Biochemist: A tryptophan lies among the strands of our target, a tail protein, where the nanobody's framework rests against it.

The target: MLKKLGLVDFHKALKQNIEFFTNKRAYDFVPDGTAAPFYVIEVVDKYPEGTKVMWAEVFSVWIHAIAEEDNSKIGVYSLVEELEEALTMELELPDGFELIRQEQTGIQSLQKDESGEWHAIISYDFKIAYGFKSKI

The starting nanobody: EVKLVESGGGLVQPGGSLRLSCAASGSLSSFRSIGWYRQTPGKQRDLVADIGSGGDIQYGDSVKGRFTISRDNTKNTVYLQMNSLKPEDTAVYYCYGFDYRFQAYWGQGTQVTVSS

Modelled complex:
């Protein structure tokens, strides 16, 4: 029986990577009163992308960067750059899973809300193999 | 729990128009931003139009000048007026909101097909 990487384990691996390398918090649920800056992890989609020899799925992720109130974009740009640098480091996955592709697929949005906080959305794809199709 | 429900998708000929609606089960004032993304098979969801709580609007490059986003706070509804439609606008259109508690909300999507 072949076991896929669960959303809980995936989220944990991604959260740990971001927090360790950026020294910022990364949430799926933000506690009330949490001060910027921080990241929010949103898994937007998950779909199969195997080959003739490999069982794999892609996790499509949006990472929200929430910057302090500012009259300039410098803060949110720094959060994006720190995230990009952190995600040059491969996720640490449980045994039996292999990271095949980890790449940024773009910046979906960057804007200031009415509260004055800058908000960027950065998209990433994580292709993770969970088994290989053996030949006899 | 806030829900977003799209309507107004369908089949239309090139050069035609459609109006999409996204009804929120709660107040639109609870969102930092709300808008529309679209997706074709095998591709990522791309920005179509987004409106921030302060009224700032952002459009995707491929739809500027043809699509208009608007909102009606009394009906808690966001609209996307799509004019001069092209075959490349064929996609599933999703309503998306990001609230002041940093929670993301997706609608179920509505299919738009532009074909002769």
């Amino acid at each position: 029986m072949l076991k896929k990487l669960g959303l809980v384990d995936f989220h944990k691996a991604l959260k740990q990577n971001i927090e360790f390398f950026t020294n910022k918090r990364a949430y799926d649920f933000v506690p009330d009163g949490t001060a910027a800056p921080f990241y929010v992890i949103e898994v937007v989609d998950k779909y199969p992308e195997g080959t003739k020899v490999m069982w794999a799925e892609v996790f499509s992720v949006w990472i929200h960067a929430i910057a302090e109130e500012d009259n300039s974009k410098i803060g949110v740009y720094s959060l994006v750059e720190e995230l990009e640098e952190a995600l040059t480091m491969e996720l640490e996955l449980p045994d039996g899973f292999e990271l095949i592709r980890q790449e940024q697929t773009g910046i979906q949005s960057l804007q200031k809300d009415e509260s004055g906080e800058w908000h960027a959305i950065i998209s990433y794809d994580f292709k993770i193999a969970y088994g290989f199709k053996s030949k006899i | 729990e806030v829900k977003l429900v799209e309507s107004g998708g369908g089949l239309v000929q090139p050069g035609g128009s459609l109006r999409l609606s996204c009804a929120a089960s709660g107040s639109l004032s609870s969102f930092r931003s709300i808008g529309w993304y679209r997706q074709t098979p095998g591709k990522q969801r791309d920005l179509v139009a987004d409106i921030g709580s302060g009224g700032d609007i952002q459009y995707g490059d491929s739809v500027k000048g043809r699509f208009t986003i608007s909102r009606d706070n009394t009906k808690n509804t966001v609209y996307l007026q799509m004019n001069s439609l092209k075959p490349e606008d064929t996609a599933v259109y999703y309503c998306y909101g990001f609230d002041y508690r940093f929670q993301a909300y997706w609608g179920q999507g509505t299919q738009v097909t532009v074909s002769s």

Structural biologist: That is target W62, numbering sequentially along each chain. Every structure and binding effect here is computed, not measured.

Biochemist: The first step is F98M+F102K, in the binder's CDR3. F98 touches target H64 and H119; F102 touches target V30, F38 and I66. Should I worry?

Structural biologist: Yes, binding is predicted to worsen sharply, with no reliable pose. Lysine probably suits that hydrophobic patch poorly, though either mutation could be responsible.

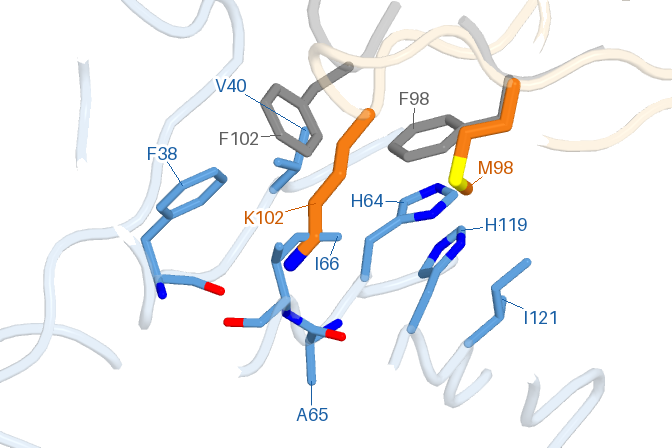
F98M+F102K overlaid on the earlier pose, with old side chains gray, new ones orange, and target residues including F38, H64 and I66 blue. Each close-up shows one of several predicted models, with close polar atoms joined by dashes; the text counts only contacts that most of the models share.

Biochemist: Binder S33 grazes target Q111, and F102 covers that patch. Is S33I+F102Y a gain, a loss or neutral?

Structural biologist: A predicted gain, so this becomes the working design. I33 lies against target Q111 and H119, while Y102 keeps the ring's contacts. Added packing may help, but neither mutation is isolated.

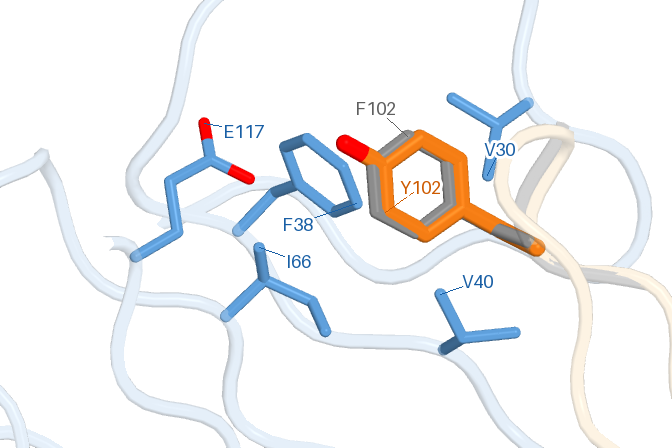
F102Y beside target V30, F38 and I66.

Biochemist: In CDR2, G54 and Q58 hydrogen-bond to the target backbone at K112 and L110, respectively. Up, down or flat after G54K+Q58T?

Structural biologist: Far down, in the prediction. Both bonds disappear, and K54 sits near target K112, probably adding charge repulsion.

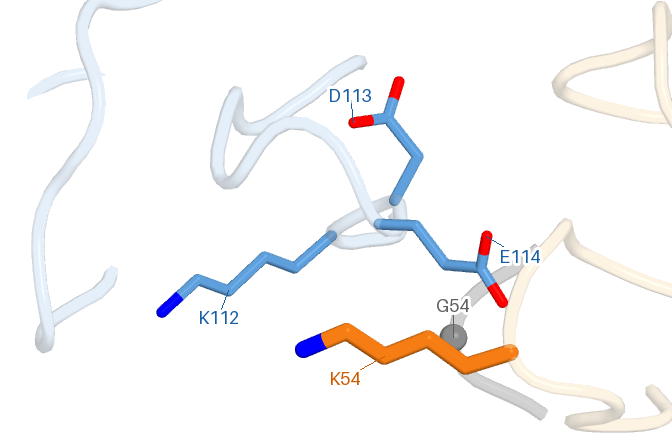
G54K beside target K112, D113 and E114.

Biochemist: Binder D56's backbone bonds to target Q111, and F98 now touches target V40 too. Imagine D56Y+F98Y: how would affinity compare?

Structural biologist: Expected affinity is much lower. No dependable pose emerges, so contacts cannot explain why.

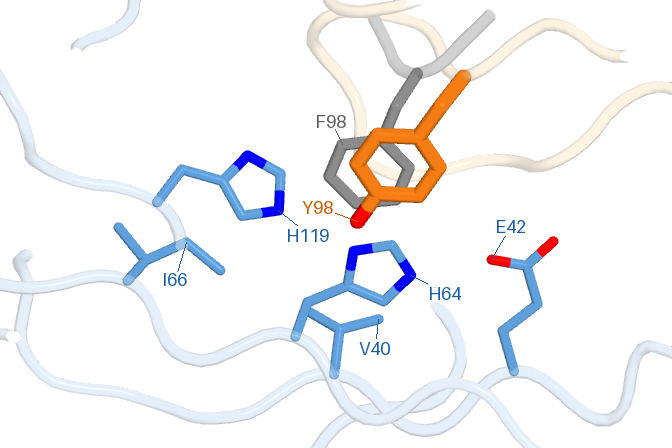
F98Y beside target V40, H64 and H119.

Biochemist: Binder R32 forms salt bridges with target D113 and E117; I57 just brushes target Q111. Is R32Q+I57P harmful or helpful?

Structural biologist: Very harmful, as modelled, and the pose is uncertain. Glutamine cannot form salt bridges, and proline may distort CDR2.

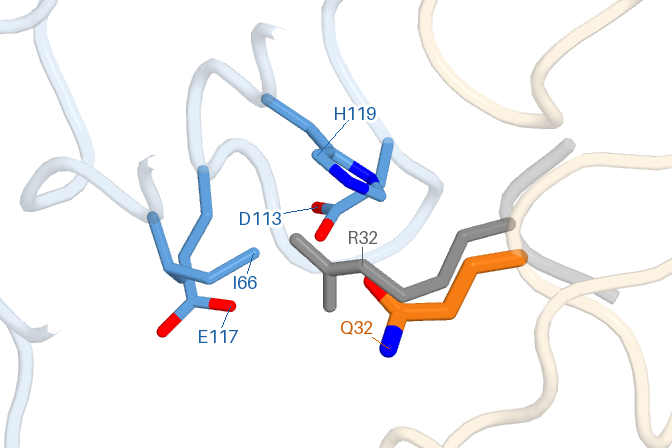
R32Q beside target D113 and E117.

Biochemist: R32K+D50S changes that arginine and binder D50, which bonds to target S109 and Q111. Is binding better, or not?

Structural biologist: Better, by prediction, and both mutations are kept. K32 retains the salt bridges and touches target H119. S50 still bonds to Q111, and binder Y37 gains a bond to target Q108's backbone. Preserving the positive charge probably matters.

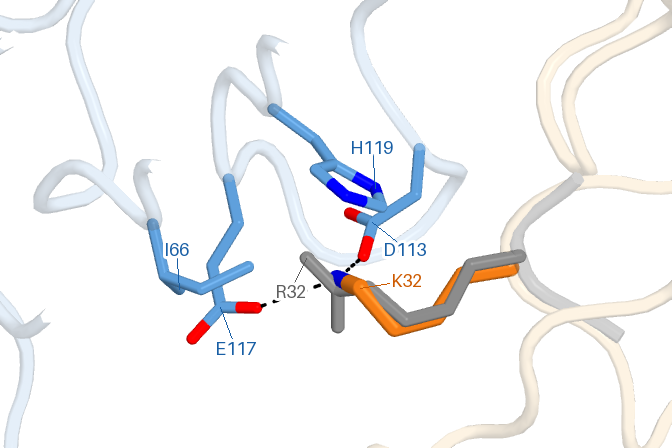
R32K beside target D113, E117 and H119.

Biochemist: Binder S50 bonds to target Q111 and Q58 to target L110, while Y100 touches target D113. Might S50D+Q58Y+Y100F wreck binding?

Structural biologist: Yes, a steep drop is predicted. D50 and F100 keep those contacts, but Y58 loses the backbone bond, and binder Y37 loses its own. Those losses may contribute.

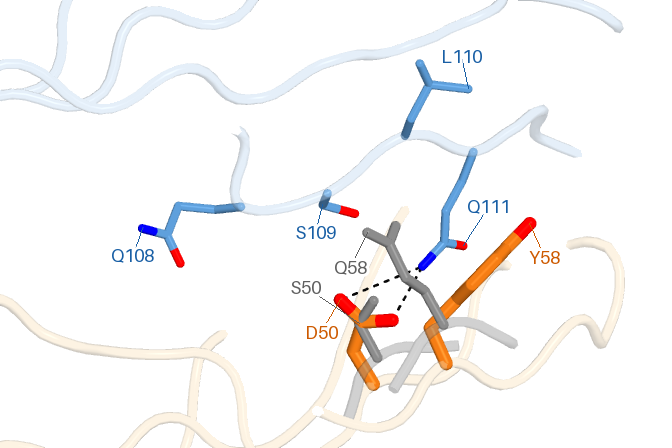
S50D+Q58Y beside target S109, L110 and Q111.

Biochemist: Binder Y96 bonds to target E42 and H64 and leans on W62; F98 meets both target histidines. How would you label Y96F+F98M?

Structural biologist: A large predicted loss, without a trustworthy pose. Removing a bonding hydroxyl and a neighbouring ring plausibly undermines the interface's centre.

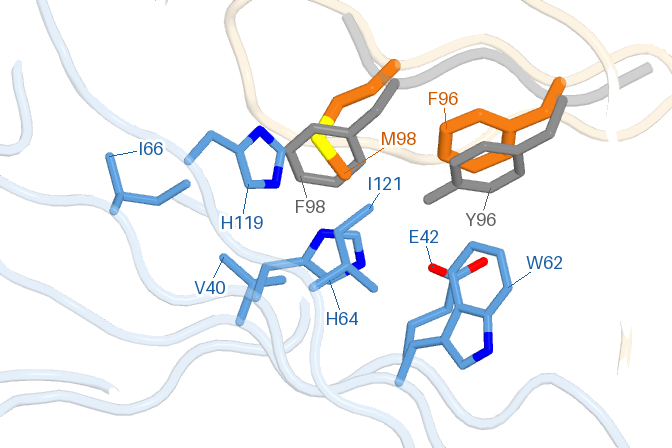
Y96F+F98M beside target E42, W62, H64 and H119.

Biochemist: Binder G52 skims target Q111, which D56 holds through its backbone. Which way does G52Q+D56H move binding?

Structural biologist: Predicted binding is about flat, so the working design stays. Q52 touches Q111 and H56 bonds to it, but binder S50's bond there disappears. Gains and losses may cancel.

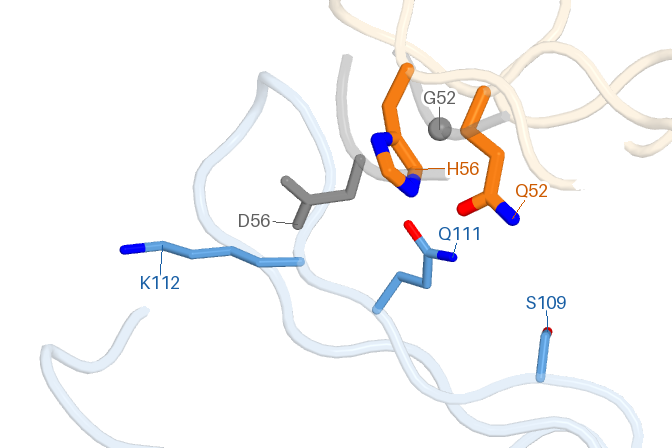
G52Q+D56H beside target S109, Q111 and K112.

Biochemist: Suppose we take S50N+F98Y, changing the serine bonded to target Q111 and the ring against target H64 and H119. How does affinity compare?

Structural biologist: Computed affinity is far lower. N50 loses its bond; Y98 bonds to H119 but leaves H64. Both variants carrying F98Y fare badly, hinting that the hydroxyl fits poorly, though neither tests it alone.

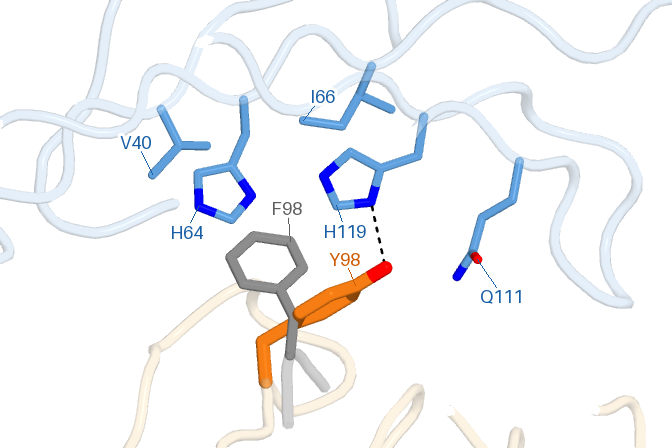
F98Y beside target H64, Q111 and H119.

Biochemist: Binder Y100 touches target D113; Y102 covers the hydrophobic patch and now bonds to target E117. Does Y100W+Y102W help or harm?

Structural biologist: It greatly harms predicted binding. W100 spreads onto target E114 and S115, while W102 keeps the patch but loses the E117 bond. Extra bulk apparently cannot compensate.

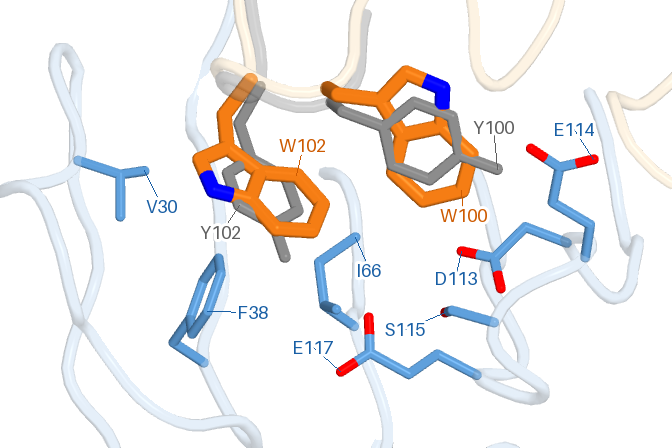
Y100W+Y102W beside target F38, D113, E114 and E117.

Biochemist: Y96Q+Y102Q replaces the tyrosines against target W62 and the hydrophobic patch. Any better?

Structural biologist: No, predicted to be far worse, with no convincing placement. Glutamine can hydrogen-bond, but presumably cannot replace the rings' broad packing surfaces.

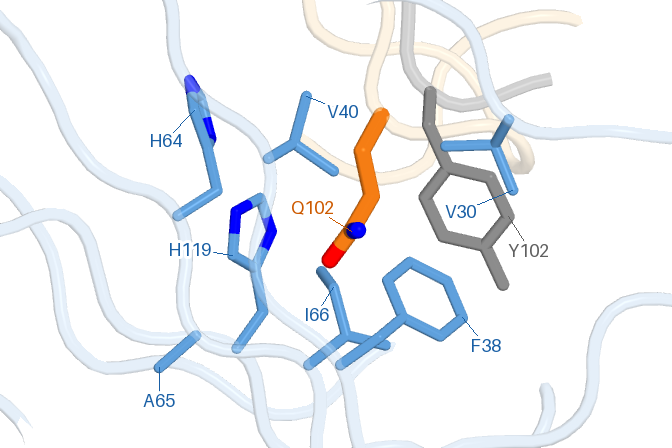
Y102Q overlaid on the earlier pose, beside target V30, F38 and I66.

Biochemist: G52S+D56N+Y96F changes two binder residues beside target Q111 and the tyrosine bonded to target E42 and H64. Cause for concern?

Structural biologist: Yes, modelled binding falls sharply. S52 makes little contact, and N56 bonds to target K112's backbone. F96 still touches W62 but loses both hydroxyl bonds, a likely cost.

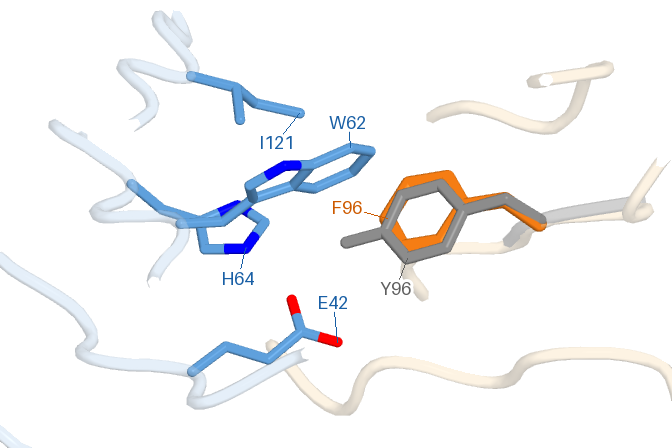
Y96F beside target E42, W62 and H64.

Biochemist: D56S+Y96V again alters the aspartate at target Q111 and the tyrosine at target E42, W62 and H64. Gain, loss or neutral?

Structural biologist: A heavy predicted loss, with the pose unresolved. Valine lacks both ring and hydroxyl, which may explain it.

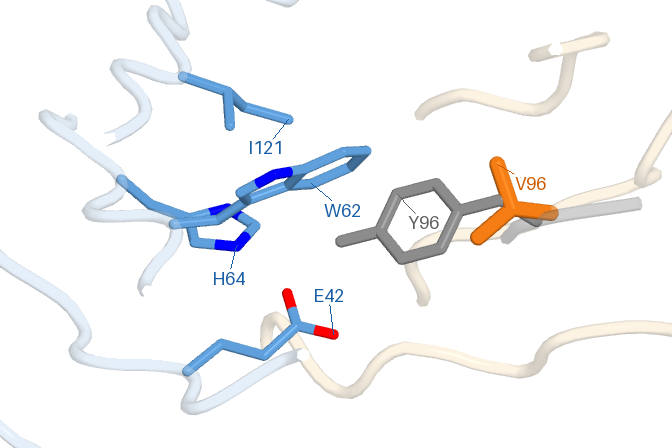
Y96V beside target E42, W62 and H64.

Biochemist: Binder I33 rests on target H119, and Y100 on target D113. Up, down or flat with I33Q+Y100R?

Structural biologist: Steeply down, as computed. Q33 trades H119 packing for a bond to target Q111, and R100 finds no steady partner. Lost packing is a plausible cause.

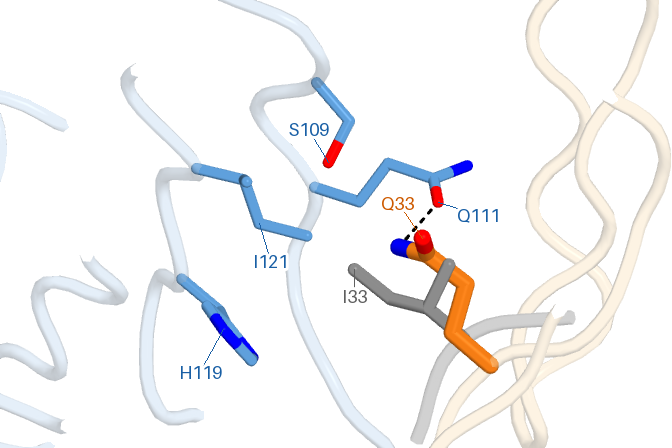
I33Q beside target Q111 and H119.

Biochemist: Picture I33S+Y102F, restoring the original residues where I33 touches target H119 and Y102 bonds to target E117. What happens to affinity?

Structural biologist: It is predicted to be much lower. S33 bonds to target Q111 and F102 packs more widely, but the isoleucine's packing and the hydroxyl's bond are gone. At least one probably matters.

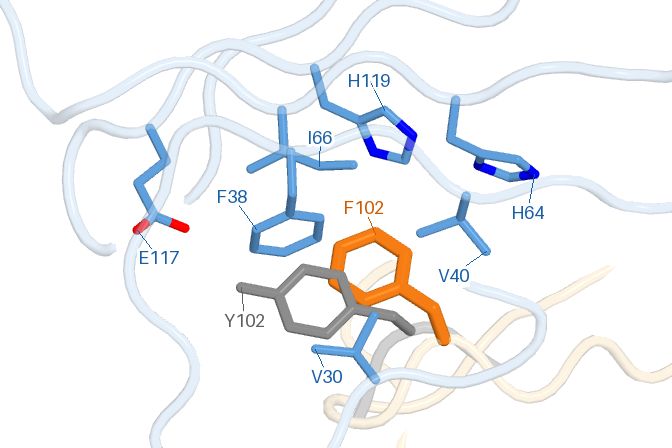
Y102F beside target F38, I66 and E117.

Biochemist: Is F98K+Y102F helpful or harmful, given F98's contact with the target histidines and Y102's bond to target E117?

Structural biologist: Severely harmful in the prediction, leaving no credible pose. Burying lysine by the histidines could be costly, as could losing the hydroxyl.

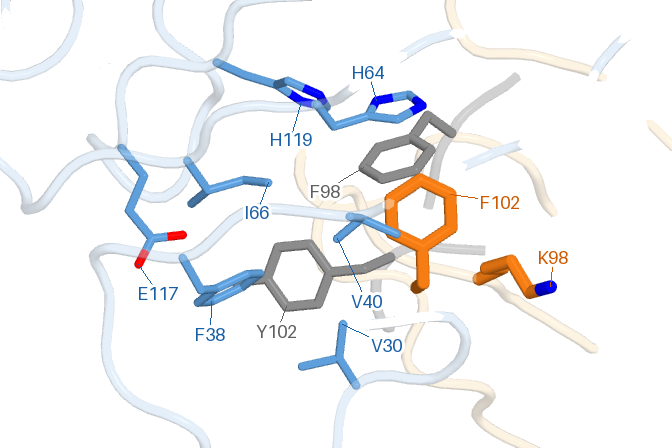
F98K+Y102F beside target F38, H64, E117 and H119.

Biochemist: Binder D56's backbone bonds to target Q111, I57 hardly reaches it, and Y100 touches target D113. Is binding better after D56L+I57F+Y100R?

Structural biologist: Better, yes, as predicted, and all three are kept. L56 retains the backbone bond and meets target W118, F57 stays peripheral, and R100 forms a salt bridge with target E114, although binder Y96 loses its H64 bond. Either new contact may help, but R100 has no steady partner alongside I33Q, so its value probably depends on context.

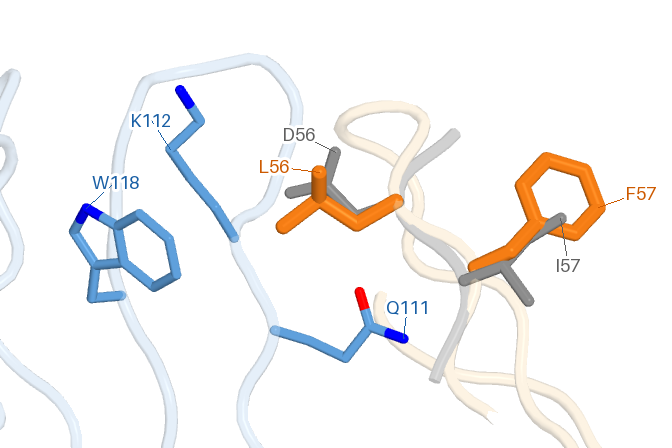
D56L+I57F beside target Q111, K112 and W118.

Biochemist: Which design comes out best overall?

Structural biologist: The one carrying R32K+S33I+D50S+D56L+I57F+Y100R+F102Y. It is predicted to bind far better than the start, with a confidently modelled interface.

Its sequence: EVKLVESGGGLVQPGGSLRLSCAASGSLSSFKIIGWYRQTPGKQRDLVASIGSGGLFQYGDSVKGRFTISRDNTKNTVYLQMNSLKPEDTAVYYCYGFDRRYQAYWGQGTQVTVSS

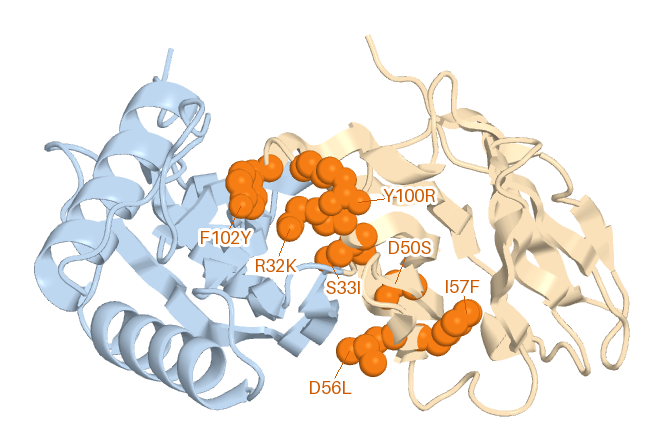
The final complex, with the target pale blue, the binder pale orange and side chains that differ from the start as orange spheres.

Biochemist: So what does this target want from a binder?

Structural biologist: Mutations come in groups here, so individual preferences are inferred. The predictions favor an aromatic core on the binder: Y96 against target E42 and W62, F98 against target H64 and H119, and Y102 over target V30, F38 and I66, with its hydroxyl reaching E117. Framework Y37 and W106, never varied, also rest on target W62.

Around that core, they favor a positive charge at binder position 32, and perhaps 100, facing the target's acidic D113, E114 and E117. They also favor aliphatic side chains at binder positions 33 and 56, a small polar one at 50, and G54 and Q58 holding the target backbone. They disfavor replacing the core rings with polar or charged side chains, adding or removing hydroxyls on those rings, enlarging 100 and 102 together to tryptophan, and placing lysine beside target K112.